Q: What is the target?

A: It is a bacterial protein-glutamate methylesterase, or possibly one domain of it. The site spans a helix near its N-terminus, helices farther along the chain and several neighboring loops. The binder is an 81-residue minibinder with three helices. All structures here are computed models, and every binding outcome is a prediction drawn from them, not a measurement.

Q: These are the starting sequences.

Target: MEVLPKPEAPEGWKELAQRLPELVRTAAGLPAHRPVLKSPRRLPRIAPRVVEWILLGASTGGPGALRAFLAALPPAVQVPILVVQHIAPGFEEGLAHWLARETGRDVRVAESREQLKPGAVRLAPANAHLRLAADGTLEVDTETPPRQGHRPSVDVLFESTLALRPAHVVAVLFSGMGSDGASGLLQLKRAGAVTAVQDEASSAVFGMPKQALELGATEVALPPEELAHFVAVTCGEEG

Binder: MSKEEKFEEVFEKVEKEGIEYLRENEDSDIDEILDLWNKALKVLSKIVEKSGNEKFEDLLERIDELFQKILFKIYERRLRR

Here is the predicted structure of the unmutated complex.
Amino acid sequence: MEVLPKPEAPEGWKELAQRLPELVRTAAGLPAHRPVLKSPRRLPRIAPRVVEWILLGASTGGPGALRAFLAALPPAVQVPILVVQHIAPGFEEGLAHWLARETGRDVRVAESREQLKPGAVRLAPANAHLRLAADGTLEVDTETPPRQGHRPSVDVLFESTLALRPAHVVAVLFSGMGSDGASGLLQLKRAGAVTAVQDEASSAVFGMPKQALELGATEVALPPEELAHFVAVTCGEEG
Amino acid sequence: MSKEEKFEEVFEKVEKEGIEYLRENEDSDIDEILDLWNKALKVLSKIVEKSGNEKFEDLLERIDELFQKILFKIYERRLRR
């Protein structure tokens, strides 16, 4: 089996990105697919409510979506934010640091028994589930097995708030392959939470948001910047 | 060679070239690399979804996890300079 020539410099990455779809299409025999251009949906009318927690779930293509969301979220939104991003072990600290620098928000990897302060953004560590405990502190659970192959699991985070005040939750599911988070988002919606997903046009991988839409977990599908505005309005903070 | 075997060969080659590129270009703008990769992911995921082959979905996810791992490792190295 012959090895492809190594790409050189930044142009090598650009060439790889441009060539990859054609190589896959050729190998599969699939026809070229024209992208569907969609206008953003108008923001639904949402009365402000008490929001105690913002929950975010993401996987493949998630880091860019998370950055866009957090950067667009008005600083006046001081509600604590909990994040599950599916990520390989050992790299959650780099992601947290990058998000903190790019957005100016207090982004860190979660610590067990941490009491959240206004403005905190906390990522689940790799190889552990992140939950909200009944006393409002974080639980980093290294003992429970992966949920459907994921640890951290978005569903585990979302479900952990069902025993608290789910009507005070806003939960958003971003780009990712598979279905993690879709069931938990539906349970949150049924329990009175505000729920939304990243739309297809802006998603690198429209899997997790698509599954959530198909389950009826939300009717709100928006690009990350508009999701930030939607969340801000829900929290009573308009920009 | 079957269509499935050809897909695996292409993904394996892309994985090798991408990892080497990231290592050779550790000073590159992280935002630009991530944006280009996300554009490639968007096209590939639609092609793979249309194929209906879950094996190719798993392969694409594995490659993305590896790229993210190397990308943020490079970012952390840059910060320590």

The starting binder is the initial baseline. Its K46, in helix 2, has no consistent contact with the target. What does K46F do?

A: It is predicted to strengthen binding. F46 lies against target V24 and L30, and the binder repositions, bringing its V10 to target V24, its V14 to target W13 and its E32 into a salt bridge with target K14. Binder K42 loses its packing against target A204. The ring probably covers a hydrophobic patch that lysine leaves unused, though the movement may also contribute. K46F joins the baseline.

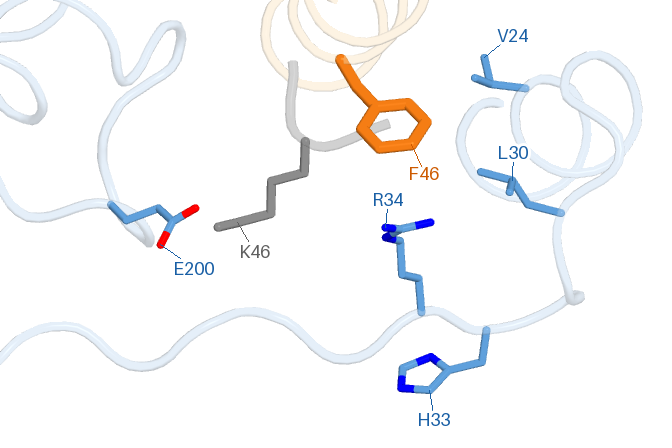
K46F is shown with target V24, L30, H33, R34 and E200, with the old side chain gray, the new one orange and target residues blue. Here and below, any dashes link polar atoms that lie close in one sampled model; some don't hold up in repeat predictions, and the text doesn't count them.

Q: Binder L71, in helix 3, rests against target W98. How does L71F fare?

A: It outperforms the baseline in silico and is carried forward. F71 has the same partner, so the likely gain is a better fit, with a broad aromatic ring covering the tryptophan more fully than leucine does.

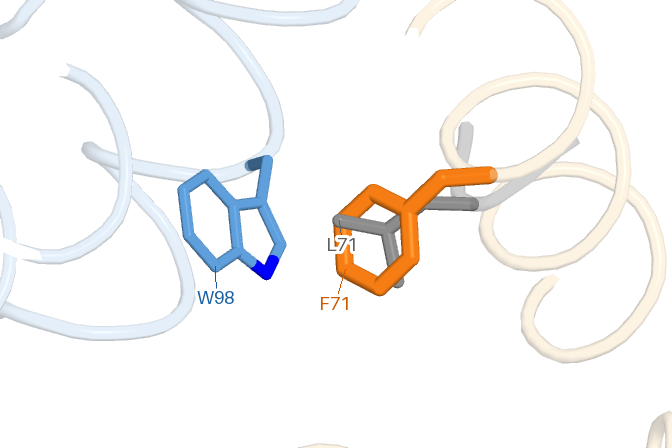
L71F is shown beside target W98.

Q: Nearby, binder K69 leans on target F91. What about K69A?

A: Predicted binding is essentially unchanged, and K69 stays. Alanine still touches F91, suggesting that lysine's long chain and charge add little here.

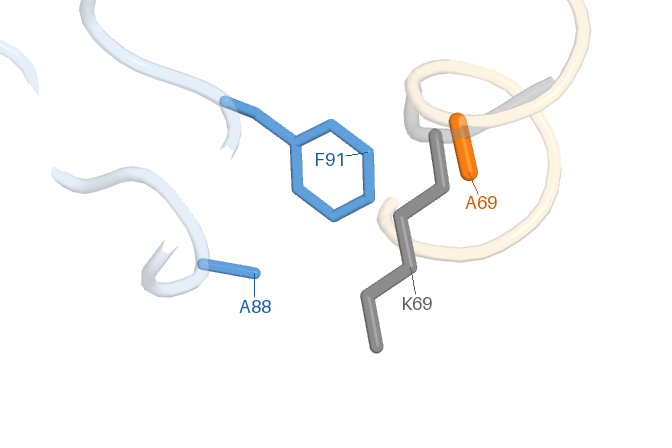
K69A appears with target A88 and F91.

Q: Binder Y75 contacts target W98 and hydrogen-bonds to target E102. What happens with Y75F?

A: The two designs are level in silico, so tyrosine remains. F75 cannot make that hydrogen bond, but it meets target H97, W98 and R101, while binder E76 gains a hydrogen bond to H97. The hydroxyl seems dispensable, or these contacts make up for it.

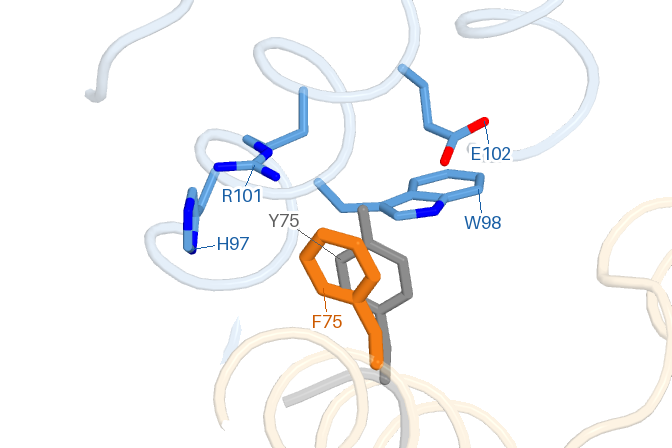
Y75F is drawn among target H97, W98, R101 and E102.

Q: Consider I30T/L36F/E61L/Q68E. In helix 2, I30 grazes target R67 and W98, and L36 contacts target W13 and K14. In helix 3, E61 has no regular partner, and Q68 brushes target P63, I87 and A88.

A: This variant is predicted to strengthen binding and becomes the baseline. On the target, T30 meets W98, F36 meets W13 and L61 reaches M177, while E68 touches I87 and hydrogen-bonds to the backbone of A88. Binder L34 also gains target G64, and binder Y75 gains packing and a hydrogen bond with target H97. Leucine beside methionine and a ring beside tryptophan are plausible improvements, but no single edit can take the credit.

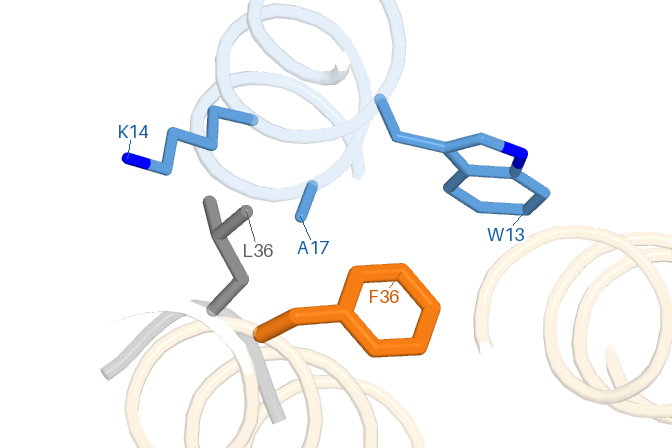
L36F is shown with target W13, K14 and A17.

Q: How about Y21M/N38L/K42N/F46W? Y21 touches target W13, N38 touches target A204, K42 hydrogen-bonds to the backbone of target E200 and S203, and F46 covers target V24 and R25.

A: It underperforms in silico by a wide margin and is dropped. The binder sits differently. M21 keeps target W13, L38 moves to target G61, N42 bonds to the backbone of target S203 and A204, and W46 lies along target L30, P31, R34 and P35. Binder T30, V43 and Y75 lose their packing against target W98, L20 and H97, respectively. The disturbed fit may explain the loss, but the responsible edit is unclear.

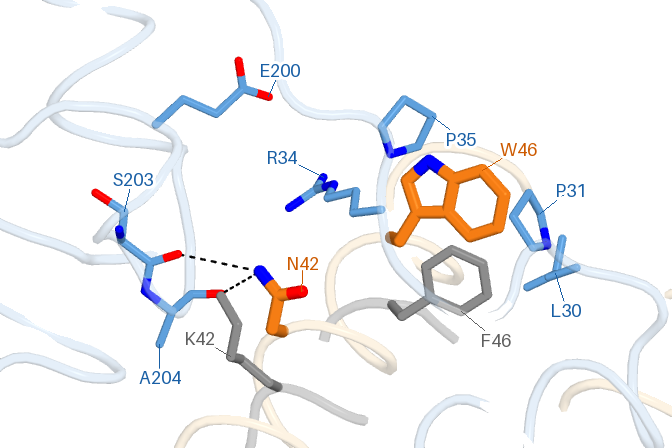
F46W and K42N appear with target L30, P31, R34, P35, E200, S203 and A204.

Q: Binder V14, in helix 1, only skims target W13 and L20. What does V14I give?

A: Binding is predicted to hold steady, and valine stays. Isoleucine makes firmer contact with L20, but one extra carbon apparently buries too little to matter.

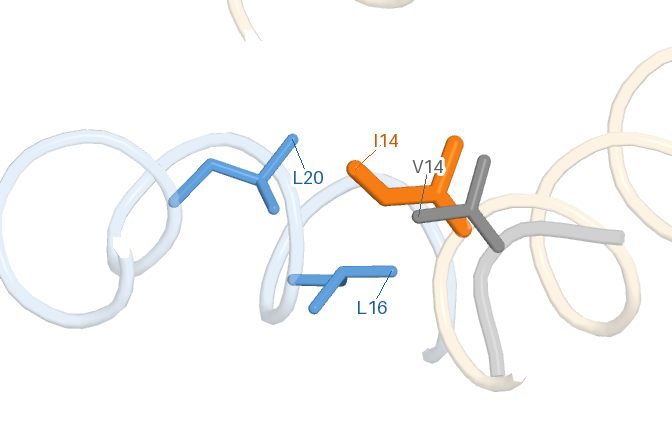
V14I is drawn near target L16 and L20.

Q: Earlier in that helix, K6 touches target A27. And K6R?

A: It ties with the baseline in silico and is not adopted. Arginine keeps the contact and adds a hydrogen bond to the backbone of A27. That bond may merely replace one with water.

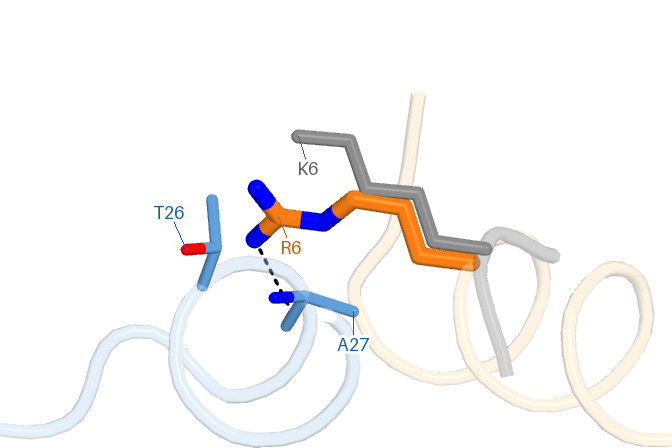
K6R is shown beside target T26 and A27.

Q: Binder E57, in helix 3, lies against target M177. What is the effect of E57V?

A: No real change in binding is predicted, so E57 remains. Valine also touches M177. With binder L60 and L61 already covering that methionine, another hydrophobic neighbor may have little to add.

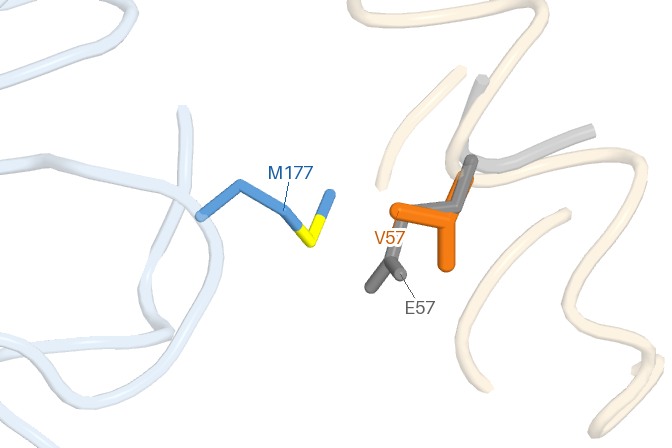
E57V appears next to target M177.

Q: What about F46W alone, replacing the ring that rests on target V24 and R25?

A: It performs about equally in silico, and F46 stays. Tryptophan contacts target V24, L30 and R34, so this patch seems to accept either ring. The large predicted loss with Y21M/N38L/K42N/F46W therefore probably comes from the other edits or from the combination.

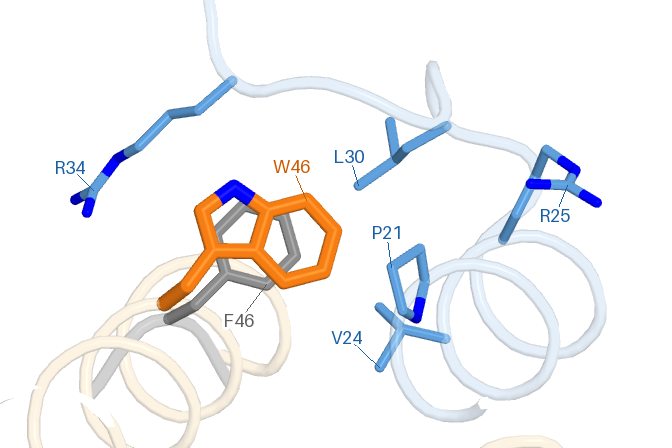
F46W is drawn with target P21, V24, R25, L30 and R34.

Q: Take V14A/N25D/E32Q/E57M. V14 lightly touches target W13 and L20, N25 grazes target P10, E32 now only brushes target K14, and E57 contacts target M177.

A: The variant is predicted to weaken binding greatly and is discarded. Its placement on the target is too uncertain to describe new contacts. The old ones are mostly light and do not explain such a loss. Effects on the binder's own fold are possible.

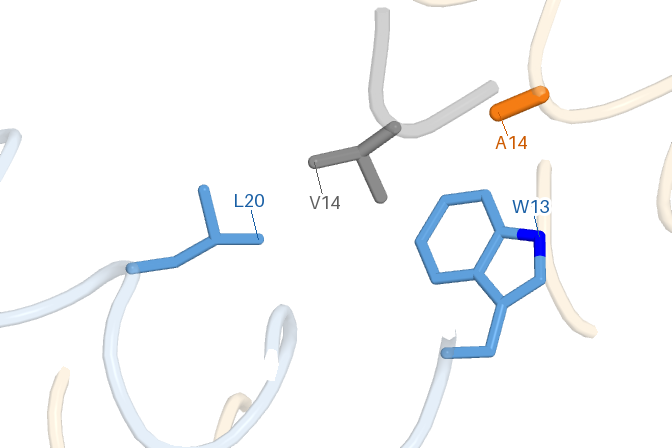
V14A is laid onto the baseline's pose, with target W13 and L20.

Q: How does E17R/F36L/I47T/L79Q compare? E17 and F36 both touch target W13, I47 meets target V24, and L79 lies against target H97 and R101.

A: It underperforms in silico, so the baseline stands. On the target, R17 keeps W13 and bonds to the backbone of E11, L36 moves to Q18, T47 touches V24 and L30, and Q79 keeps H97 and bonds to R101. The binder shifts, separating its T30, N38 and V43 from target W98, A204 and L20, and bringing its D31 near the like-charged target E102. Reduced hydrophobic packing and charge repulsion may together outweigh the new hydrogen bonds.

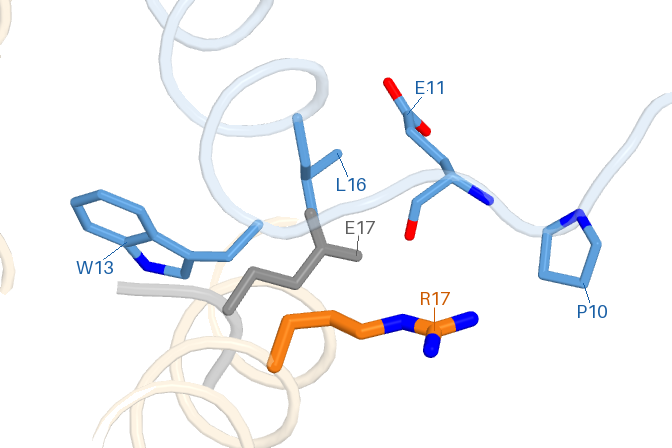
E17R is shown with target P10, E11, W13 and L16.

Q: Binder E17 sits against target W13. What does E17L do by itself?

A: Predicted binding stays much the same, and glutamate is retained. Leucine keeps W13 and adds target L16. The negative charge appears unnecessary, yet extra hydrophobic contact brings no clear reward.

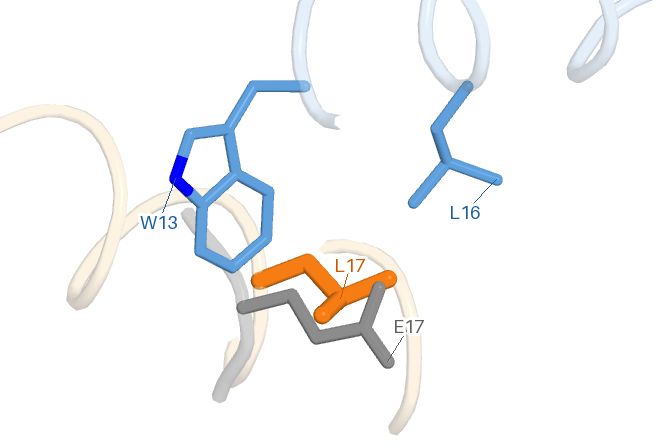
E17L appears beside target W13 and L16.

Q: Consider N25D/E32F/F36Y/F72D. N25 and E32 skim target P10 and K14, respectively, F36 contacts target W13, and F72 nestles among target F91, G94, L95 and W98.

A: It is predicted to weaken binding severely and is set aside. No reliable bound arrangement emerges. F72D is a natural suspect, since it replaces a ring in a hydrophobic pocket with a small charged group. However, it is not isolated, and the other variant that changes N25 and E32 also fares very poorly.

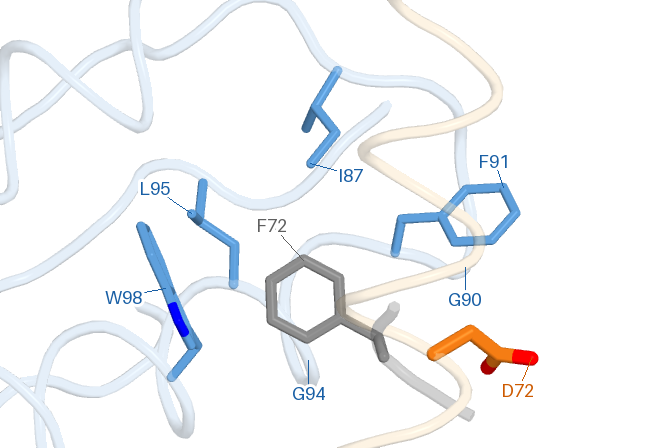
F72D is drawn with target I87, G90, F91, G94, L95 and W98.

Q: What about L60D/E68F/K69R/Y75L, all in helix 3? L60 touches target M177, E68 meets target I87 and bonds to the backbone of A88, K69 touches target F91, and Y75 contacts target H97 and W98, hydrogen-bonding to the histidine.

A: This variant heavily underperforms in silico and is not kept. On the target, D60 bonds to S59 while staying beside M177, F68 spreads over P63, I87, F91 and L95, R69 keeps F91, and L75 retains only W98. The binder moves, and its K3, N38 and L41 lose target A28, A204 and T60. A charge against methionine, a bulky ring at 68 and lost hydrogen bonds could each contribute.

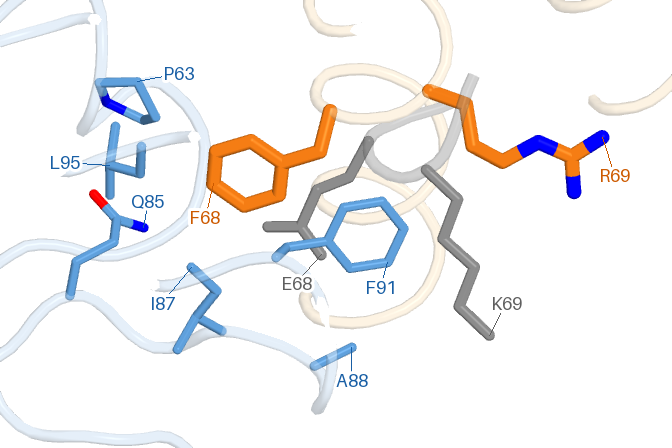
E68F and K69R are shown with target P63, Q85, I87, A88, F91 and L95.

Q: Which design is best overall?

A: The one carrying I30T/L36F/K46F/E61L/Q68E/L71F. It far outperforms the starting binder in silico, and its interface is modeled with confidence.

Final binder: MSKEEKFEEVFEKVEKEGIEYLRENEDSDTDEILDFWNKALKVLSFIVEKSGNEKFEDLLLRIDELFEKIFFKIYERRLRR

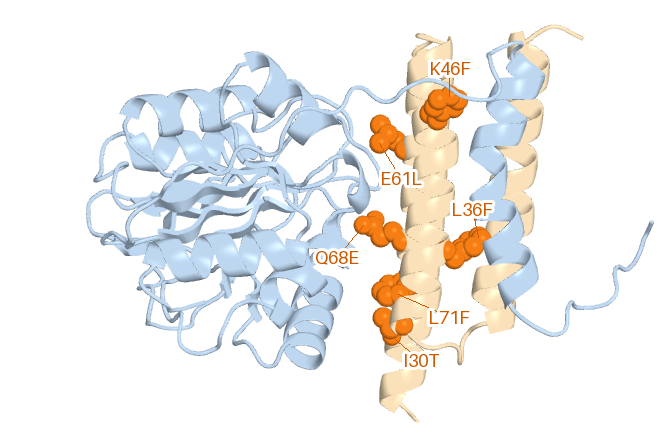
The final complex has the target in pale blue and the binder in pale orange, with side chains that differ from the start as orange spheres.

Q: What does this target want from a binder?

A: The predictions favor aromatic rings on its hydrophobic patches. The clearest evidence is for phenylalanine at binder 46, by target V24, where tryptophan does as well, and at 71, against target W98. The best model also places binder F72 in the pocket around target F91 and L95, a ring at 75 by target H97, F36 against target W13, and L60 and L61 against target M177, though these lack individual proof.

Its polar anchors include binder K42 and E68 bonding to target backbone, and salt bridges from binder D31 and E49 to target R67 and K210. The single substitutions at binder 6, 14, 17, 57 and 69 make little predicted difference.

The predictions favor avoiding acidic residues at binder 60 and 72, and combinations that pull helix 2 away from target L20, W98 or A204. Those cautions come from grouped edits, so they are less certain than the support for the rings at 46 and 71.